# Side-chain swaps in a minibinder against GcrA

The target is the GcrA cell cycle regulator from Aureimonas: MDRRFSPTWTEEEKTKLRDMLRVGRTVRDAAEALGRPVTGVQTMASRLGVASWDSILAPTRERMRDLAAEGWASSRIARRLQVPVEAVDFYTGRIPS

The starting design, an 89-residue minibinder, is: SKKKERSKKVLKWIIEHAEAIESNAKSLVEAKKKSGGLSKEDKERLARLKERFKIAKELFKRLAKENGIDEKEVNKLKSKVKKVLSKLQ

This is the structural model for those sequences.
């Protein structure tokens, strides 16, 4: 709150944000790492089409597992539940390829 | 070889997720220090992080066994995460 950093985002910063969110670092953690306000990080994540894992709750994780057990590919699950594919892989225990 | 390349990829995956959990925990430690305690929202975040770590520990153990990764490497990573989480009790 006390600190606001609003310069134009560099491509390096965008790449770092994408990478951080894809492994489940929180928006707050990413904001601290980048030296940027949380709201700015939330806005940029939206523009990049990358969702954080911050709001993935137990019912959603159970649905991931149910759909995985039905044989759904992780990308299909991610699309249906509107969650990052990396989170689906993590919570369903699918080995990275 | 394909086995060696697979083991390296899996180890990298384990490291990245362990470090992400540790980093999330450190962020909560900093929030606690700055505010003199955790907000209701941060307590909920901590609960979710603990559940994620529980899931991660089971996954890391299985992946390490399946891919010939030294359990000591995995235990070192788990210990680093536990150390940070202990500051949030």
């Amino acid at each position: 709150m006390d600190r606001r950093f609003s310069p134009t985002w560099t491509e390096e910063e965008k790449t770092k944000l994408r990478d951080m969110l894809r492994v489940g670092r929180t928006v707050r953690d990413a904001a601290e790492a980048l030296g940027r306000p949380v709201t700015g990080v939330q806005t940029m994540a939206s523009r990049l089409g990358v969702a954080s894992w911050d709001s993935i709750l137990a019912p959603t994780r159970e649905r991931m597992r149910d759909l995985a057990a039905e044989g759904w590919a992780s990308s299909r699950i991610a699309r249906r539940l509107q969650v990052p594919v990396e989170a689906v892989d993590f919570y369903t225990g699918r080995i990275p390829s | 070889s394909k086995k060696k390349e697979r083991s390296k990829k899996v180890l990298k995956w384990i490291i990245e997720h362990a470090e992400a959990i540790e980093s999330n925990a450190k962020s909560l430690v900093e929030a606690k220090k700055k505010s003199g305690g955790l907000s209701k929202e941060d307590k909920e975040r901590l609960a979710r992080l603990k559940e994620r770590f529980k899931i991660a520990k089971e996954l890391f153990k299985r992946l390490a066994k399946e891919n010939g990764i030294d359990e000591k490497e995995v235990n070192k990573l788990k210990s680093k995460v536990k150390k940070v989480l202990s500051k949030l009790q």

Two binder helices cover the site. On the target, it includes a stretch from Val23 to Asp29, the aromatics Trp53, Phe90 and Tyr91, and a tail from Gly93 to Ser97. All structures and effects described here are a model's predictions, unverified by experiment.

Each candidate makes swaps in the current lead, the best binder so far.

## Arg48Leu

Arg48, on helix 2, hydrogen-bonds to the target's Asp54 backbone and rests against its Leu57. With this swap, the complex is predicted to form about as readily, so the lead stays. Leucine keeps only the Leu57 contact, suggesting that the hydrogen bond adds little.

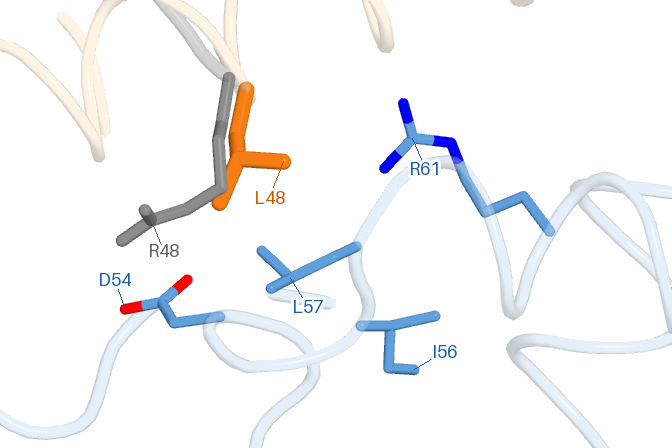
Arg48Leu, old side chain gray and new orange, with target Asp54, Ile56, Leu57 and Arg61 in blue. These views use one predicted model apiece and draw its polar contacts as dashes; the text follows the consensus of the predictions, so the two can differ.

## Ile69Val

Ile69 sits in a binder loop without lasting target contact. On this prediction, the swap would leave binding essentially unchanged, and it is not kept. Valine stays off the target too, so the missing methyl probably matters little.

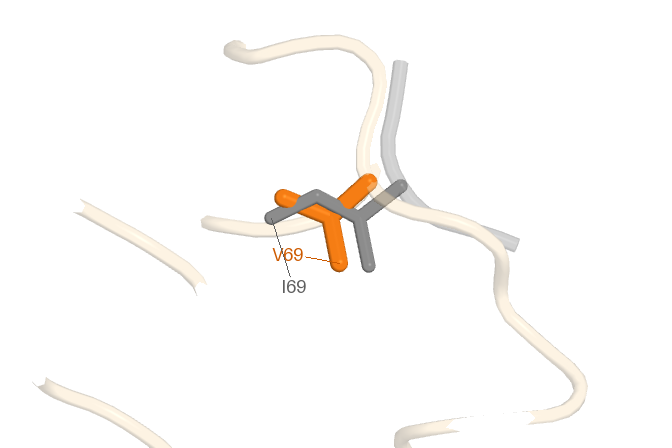
Ile69Val, with no target residue close enough to draw.

## Arg6Glu/Arg52Tyr/Leu59Val

Arg6, on helix 1, holds the target's tail. On helix 2, Arg52 bonds to the backbone of target Val23 and Gly24 while lying against Trp53 and Phe90, and Leu59 touches target Phe90 and Gly93. If you make these swaps, predicted binding drops sharply. The binder cannot be placed reliably, so no single swap can be blamed.

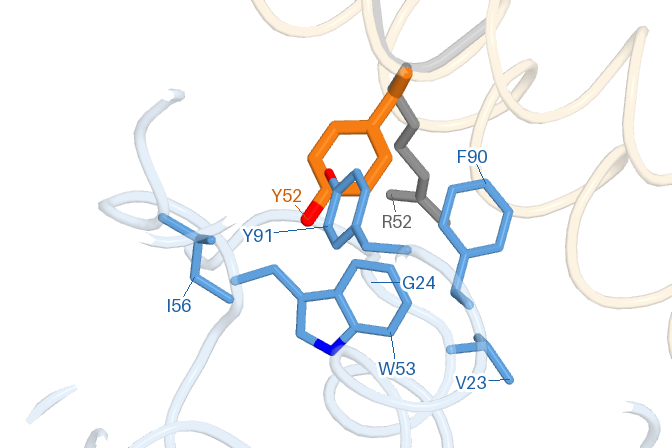
Arg52Tyr overlaid on the lead's pose, near target Val23, Gly24, Trp53 and Phe90.

## Ser23Lys/Leu28Asp/Leu63Val

On helix 1, Ser23 hydrogen-bonds to target Arg25 and Asp29, while Leu28 has no regular partner. Leu63, on helix 2, meets target Ile95. Think of this set as a predicted downgrade to binding. Lysine pairs with target Asp29 but sits near positive Arg25, valine only grazes Ile95, and binder Asn24 loses its bond to target Thr26. These costs may outweigh new contacts from binder Val10 and Trp13.

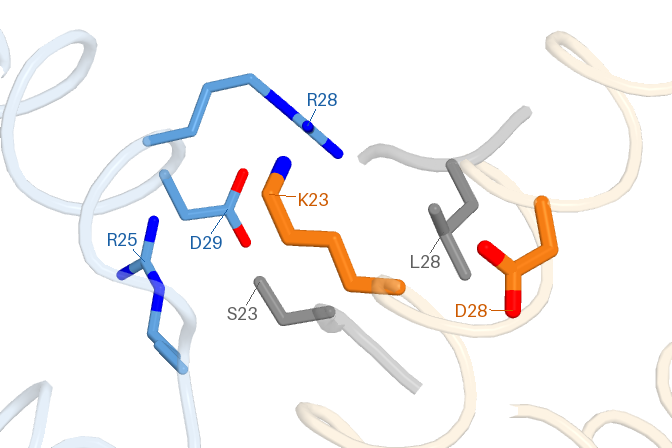
Ser23Lys/Leu28Asp near target Arg25, Arg28 and Asp29.

## Ile15Thr/Arg48His/Ile55His

Ile15, on helix 1, lacks steady target contact. Arg48 meets target Asp54 and Leu57, and Ile55, on helix 2, touches target Tyr91. The short version: likely better binding, and this becomes the current lead. His55 keeps Tyr91, leans on target Phe90 and hydrogen-bonds to its backbone, a plausible source of the gain, though the swaps are not separated here. His48 only brushes the target, and Thr15 stays clear.

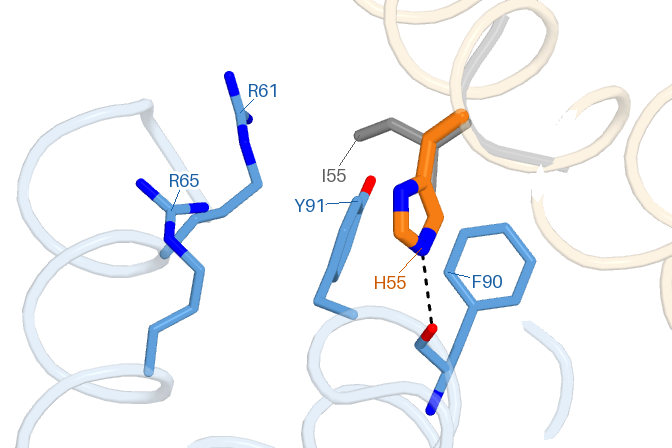
Ile55His near target Arg61, Arg65, Phe90 and Tyr91.

## His17Gln/Ala20Ser/Ala56Ser

His17, on helix 1, nestles among target Val23, Trp53 and Phe90 and bonds to Glu86. Binder Ala20 and Ala56 touch target Val23 and Phe90, respectively. With these swaps, the complex is expected to form far less readily. Gln17 retains only Phe90, while both serines keep their contacts and Ser20 adds backbone bonds. Losing the histidine ring is therefore a reasonable suspect.

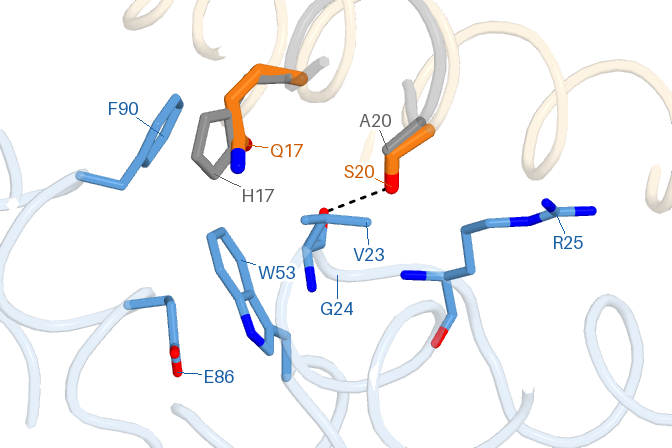
His17Gln/Ala20Ser near target Val23, Arg25, Trp53, Glu86 and Phe90.

## Glu16Lys

Glu16, on helix 1, forms a salt bridge with target Arg22. On this prediction, reversing its charge would make binding about the same, so the lead stands. Lysine settles against target Val23 instead, with small contact shifts elsewhere. The bridge looks dispensable.

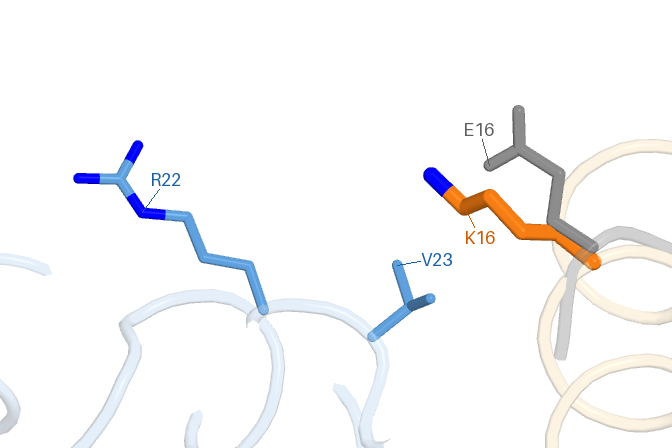
Glu16Lys near target Arg22 and Val23.

## Asn24Trp

Asn24, on helix 1, hydrogen-bonds to the backbone of target Gly24 and Thr26 and touches Arg25. If you make this swap, modelled binding falls steeply. Tryptophan merely rests on Thr26, and binder Ser23 loses its bond to target Arg25. This loop apparently suits a compact amide, which can both donate and accept hydrogen bonds.

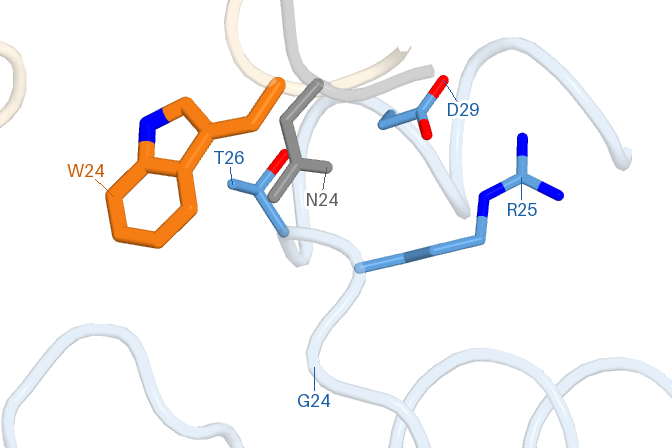
Asn24Trp near target Gly24, Arg25, Thr26 and Asp29.

## Trp13Arg/Arg52Leu/Ala56Leu

Trp13, on helix 1, covers target Phe90, Ile95 and Pro96 and bonds to Glu86. Binder Arg52 and Ala56 also meet Phe90, with Arg52 holding the target's Val23 and Gly24 backbone. Think of this as a major downgrade to predicted binding. No dependable arrangement emerges. Lost aromatic surface, lost hydrogen bonds and crowding could each contribute.

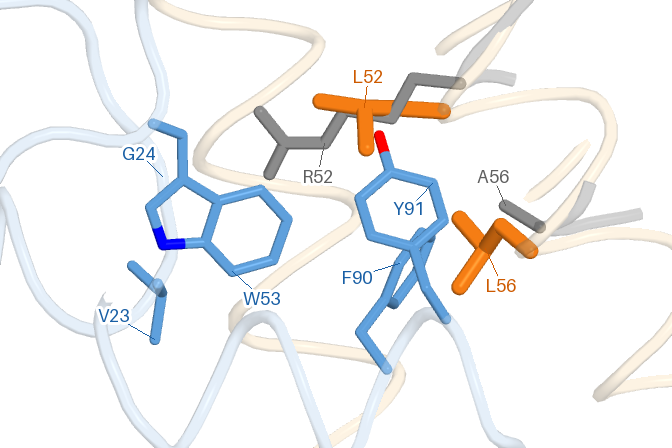
Arg52Leu/Ala56Leu overlaid on the lead's pose, near target Val23, Trp53 and Phe90.

## Ser23Lys/Arg52Ser/Leu59Arg

Ser23 bonds to target Arg25 and Asp29, Arg52 spans the target's Val23 loop and aromatics, and Leu59 covers target Phe90 and Gly93. The short version: likely much worse binding. The placement is too uncertain to read contacts, although serine presumably cannot match arginine's reach.

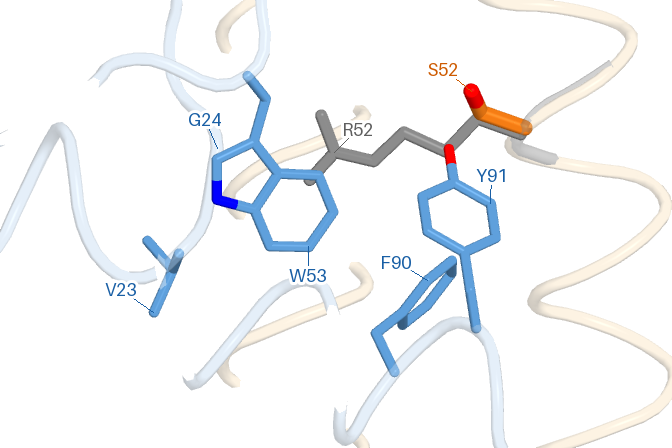
Arg52Ser overlaid on the lead's pose, near target Val23, Gly24, Trp53 and Phe90.

## His55Leu

His55 lies against target Phe90 and Tyr91 and bonds to the Phe90 backbone. If the binder undergoes this swap, the complex is predicted to form less readily. Leucine touches both rings but cannot supply the bond. Together with the earlier isoleucine, this suggests that histidine offers something hydrophobic contact alone does not.

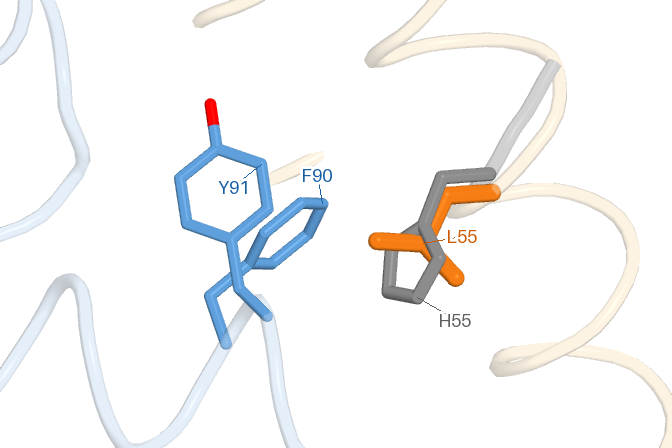
His55Leu near target Phe90 and Tyr91.

## Leu59Gln

Leu59 sits against target Phe90 and Gly93. On this prediction, the swap would make binding far weaker. Glutamine keeps only Gly93, and binder Trp13 slips off target Pro96. A polar amide is probably a poor cover for the Phe90 ring.

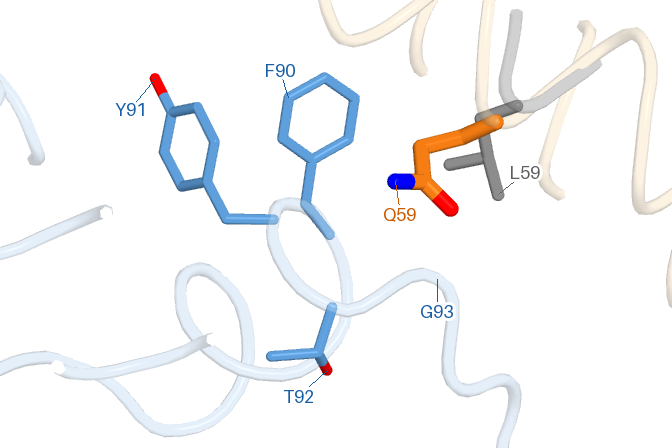
Leu59Gln near target Phe90, Tyr91, Thr92 and Gly93.

## Arg6Trp/Lys9Asn/His17Gln

On helix 1, Arg6 now skims the target's tail, Lys9 bonds to the target's Ser97 backbone, and His17 contacts target Val23, Trp53, Glu86 and Phe90. If you make these swaps, computed binding goes far down. Trp6 reaches target Ile95, but Asn9 lets go and Gln17 again keeps only Phe90. Suspicion of His17Gln grows, though it is not isolated.

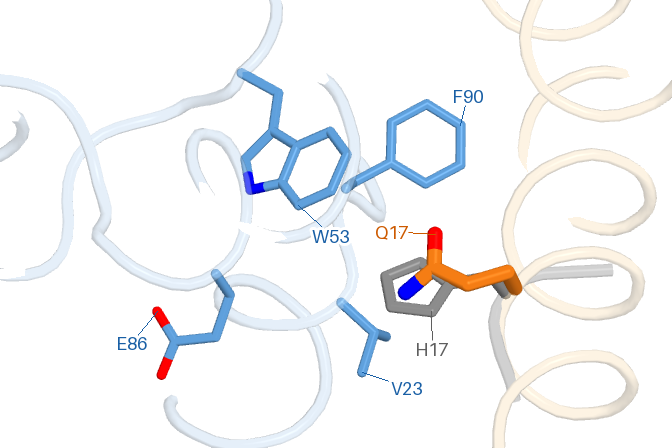
His17Gln near target Val23, Trp53, Glu86 and Phe90.

## Arg6Asn/Asn24Gln/Arg62Ser

Arg6 grazes the tail, Asn24 bonds to target Gly24 and Thr26, and Arg62, on helix 2, bonds to the target's Gly93 backbone. Think of this set as a large predicted downgrade. Asn6 and Ser62 disengage, as does binder Lys9 from target Ser97. Gln24 keeps the Gly24 bond but loses the one to Thr26. Both the longer amide and the loosened tail may matter.

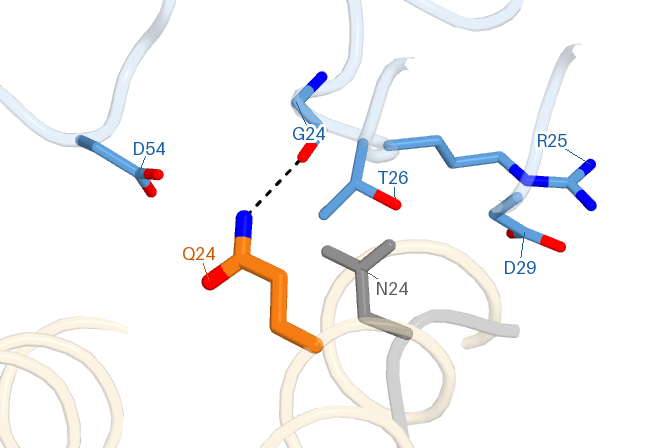
Asn24Gln near target Gly24, Arg25 and Thr26.

## Val10Glu/His17Asn/Glu51Thr

Val10, on helix 1, touches target Ile95, and His17 sits against target Trp53 and Phe90. Glu51, on helix 2, forms a salt bridge with target Arg61. The short version: likely far worse binding. With no trustworthy placement, contacts cannot explain why, though a charge beside Ile95 could be costly.

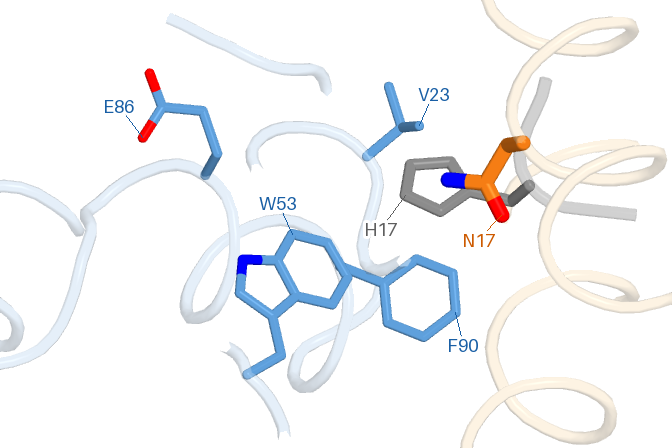
His17Asn overlaid on the lead's pose, near target Val23, Trp53, Glu86 and Phe90.

## Ser27Asp

Ser27, on helix 1, rests against target Asp29. With this swap, the complex is predicted to form more readily, making it the current lead. Aspartate hydrogen-bonds to target Thr26 and lies against Arg28, whose positive charge probably suits it. Binder Ser23 also trades its bond to target Arg25 for bonds to Thr26, so a reorganized polar network may contribute.

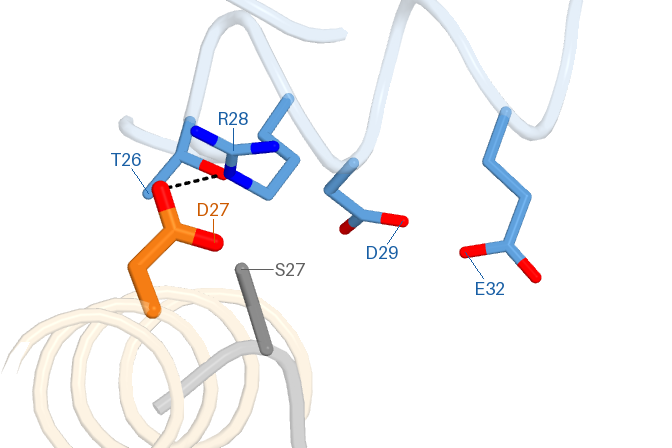
Ser27Asp near target Thr26, Arg28, Asp29 and Glu32.

## Asp27Asn/Arg52Trp/Phe60Leu

Asp27 engages target Thr26 and Arg28. Arg52 bonds to the target's Val23 backbone beside Trp53 and Phe90, and Phe60, on helix 2, just brushes Phe90. On this prediction, the swaps would make binding much weaker. Trp52 retains the aromatic contacts without the backbone bond, Asn27 nearly loses touch, and Leu60 remains marginal. The lost polar interactions are the likely cost.

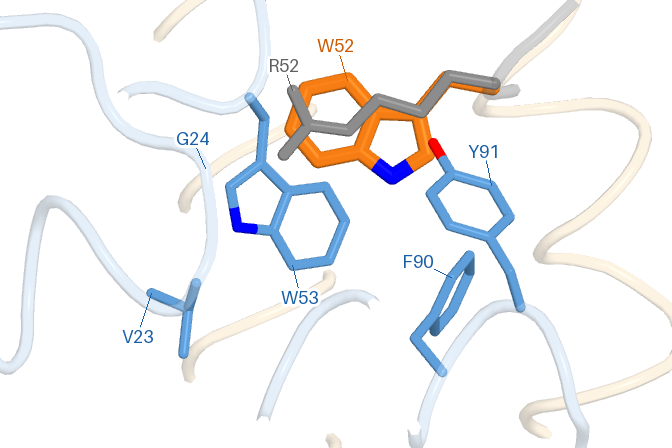
Arg52Trp near target Val23, Gly24, Trp53 and Phe90.

## Ser23Gln/Glu51Asp/Arg52Tyr

Ser23 bonds to target Thr26 and Asp29, Glu51 pairs with target Arg61, and Arg52 links target Val23, Trp53 and Phe90. If you make these swaps, expected binding plunges. No convincing bound position appears, leaving the cause open, but replacing Arg52 again accompanies a large loss.

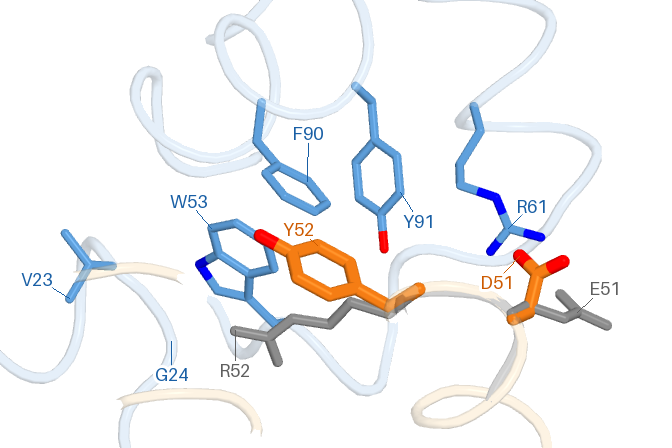
Glu51Asp/Arg52Tyr overlaid on the lead's pose, near target Val23, Trp53, Arg61 and Phe90.

## Arg45Tyr

Arg45, on helix 2, forms a salt bridge with target Asp54. Think of this swap as a severe downgrade to modelled binding. Tyrosine hydrogen-bonds to Asp54 and touches target Thr26, while binder Ser23 loses its Thr26 bonds. The neutral ring probably sacrifices charge attraction and disturbs the neighboring network.

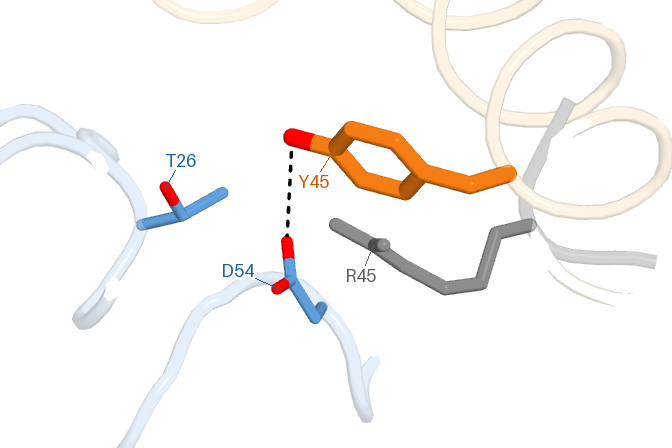
Arg45Tyr near target Thr26 and Asp54.

## The final design and what this target wants

The best design carries Ile15Thr/Ser27Asp/Arg48His/Ile55His: SKKKERSKKVLKWITEHAEAIESNAKDLVEAKKKSGGLSKEDKERLAHLKERFKHAKELFKRLAKENGIDEKEVNKLKSKVKKVLSKLQ

It is predicted to bind far better than the start, with a confidently modelled interface.

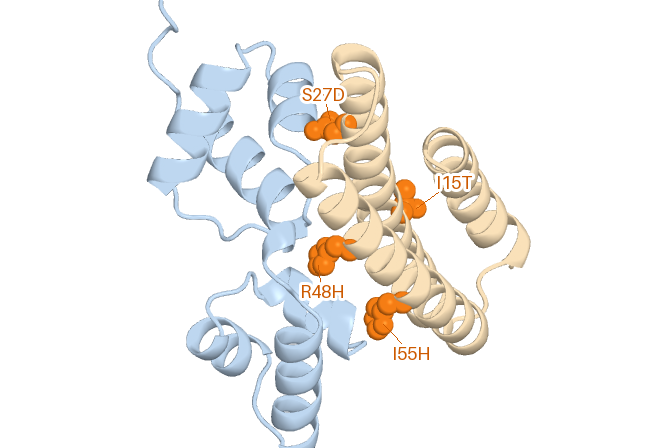
The final complex, with the target pale blue, the binder pale orange and the changed side chains as orange spheres.

The predictions favor surrounding target Phe90 with binder Trp13, His17, Arg52, His55, Ala56 and Leu59. Single swaps support a hydrophobic side chain at 59 and a histidine that can bond to the backbone at 55. Keeping His17 and Arg52 also looks wise, since every replacement accompanies a large predicted loss, although always alongside other swaps. The case for an aromatic at 13 and a small residue at 56 is less direct.

Along the target's Gly24 to Asp29 stretch, the predictions favor short polar binder residues: Asn24, Asp27 and probably Ser23. They also favor a positive Arg45 opposite target Asp54. Binder positions 16, 48 and 69 tolerate the swaps tried.

Avoid bulk at binder position 24, polarity at 59, and trading the hydrogen bonds or charge at 45, 52 and 55 for hydrophobic contact.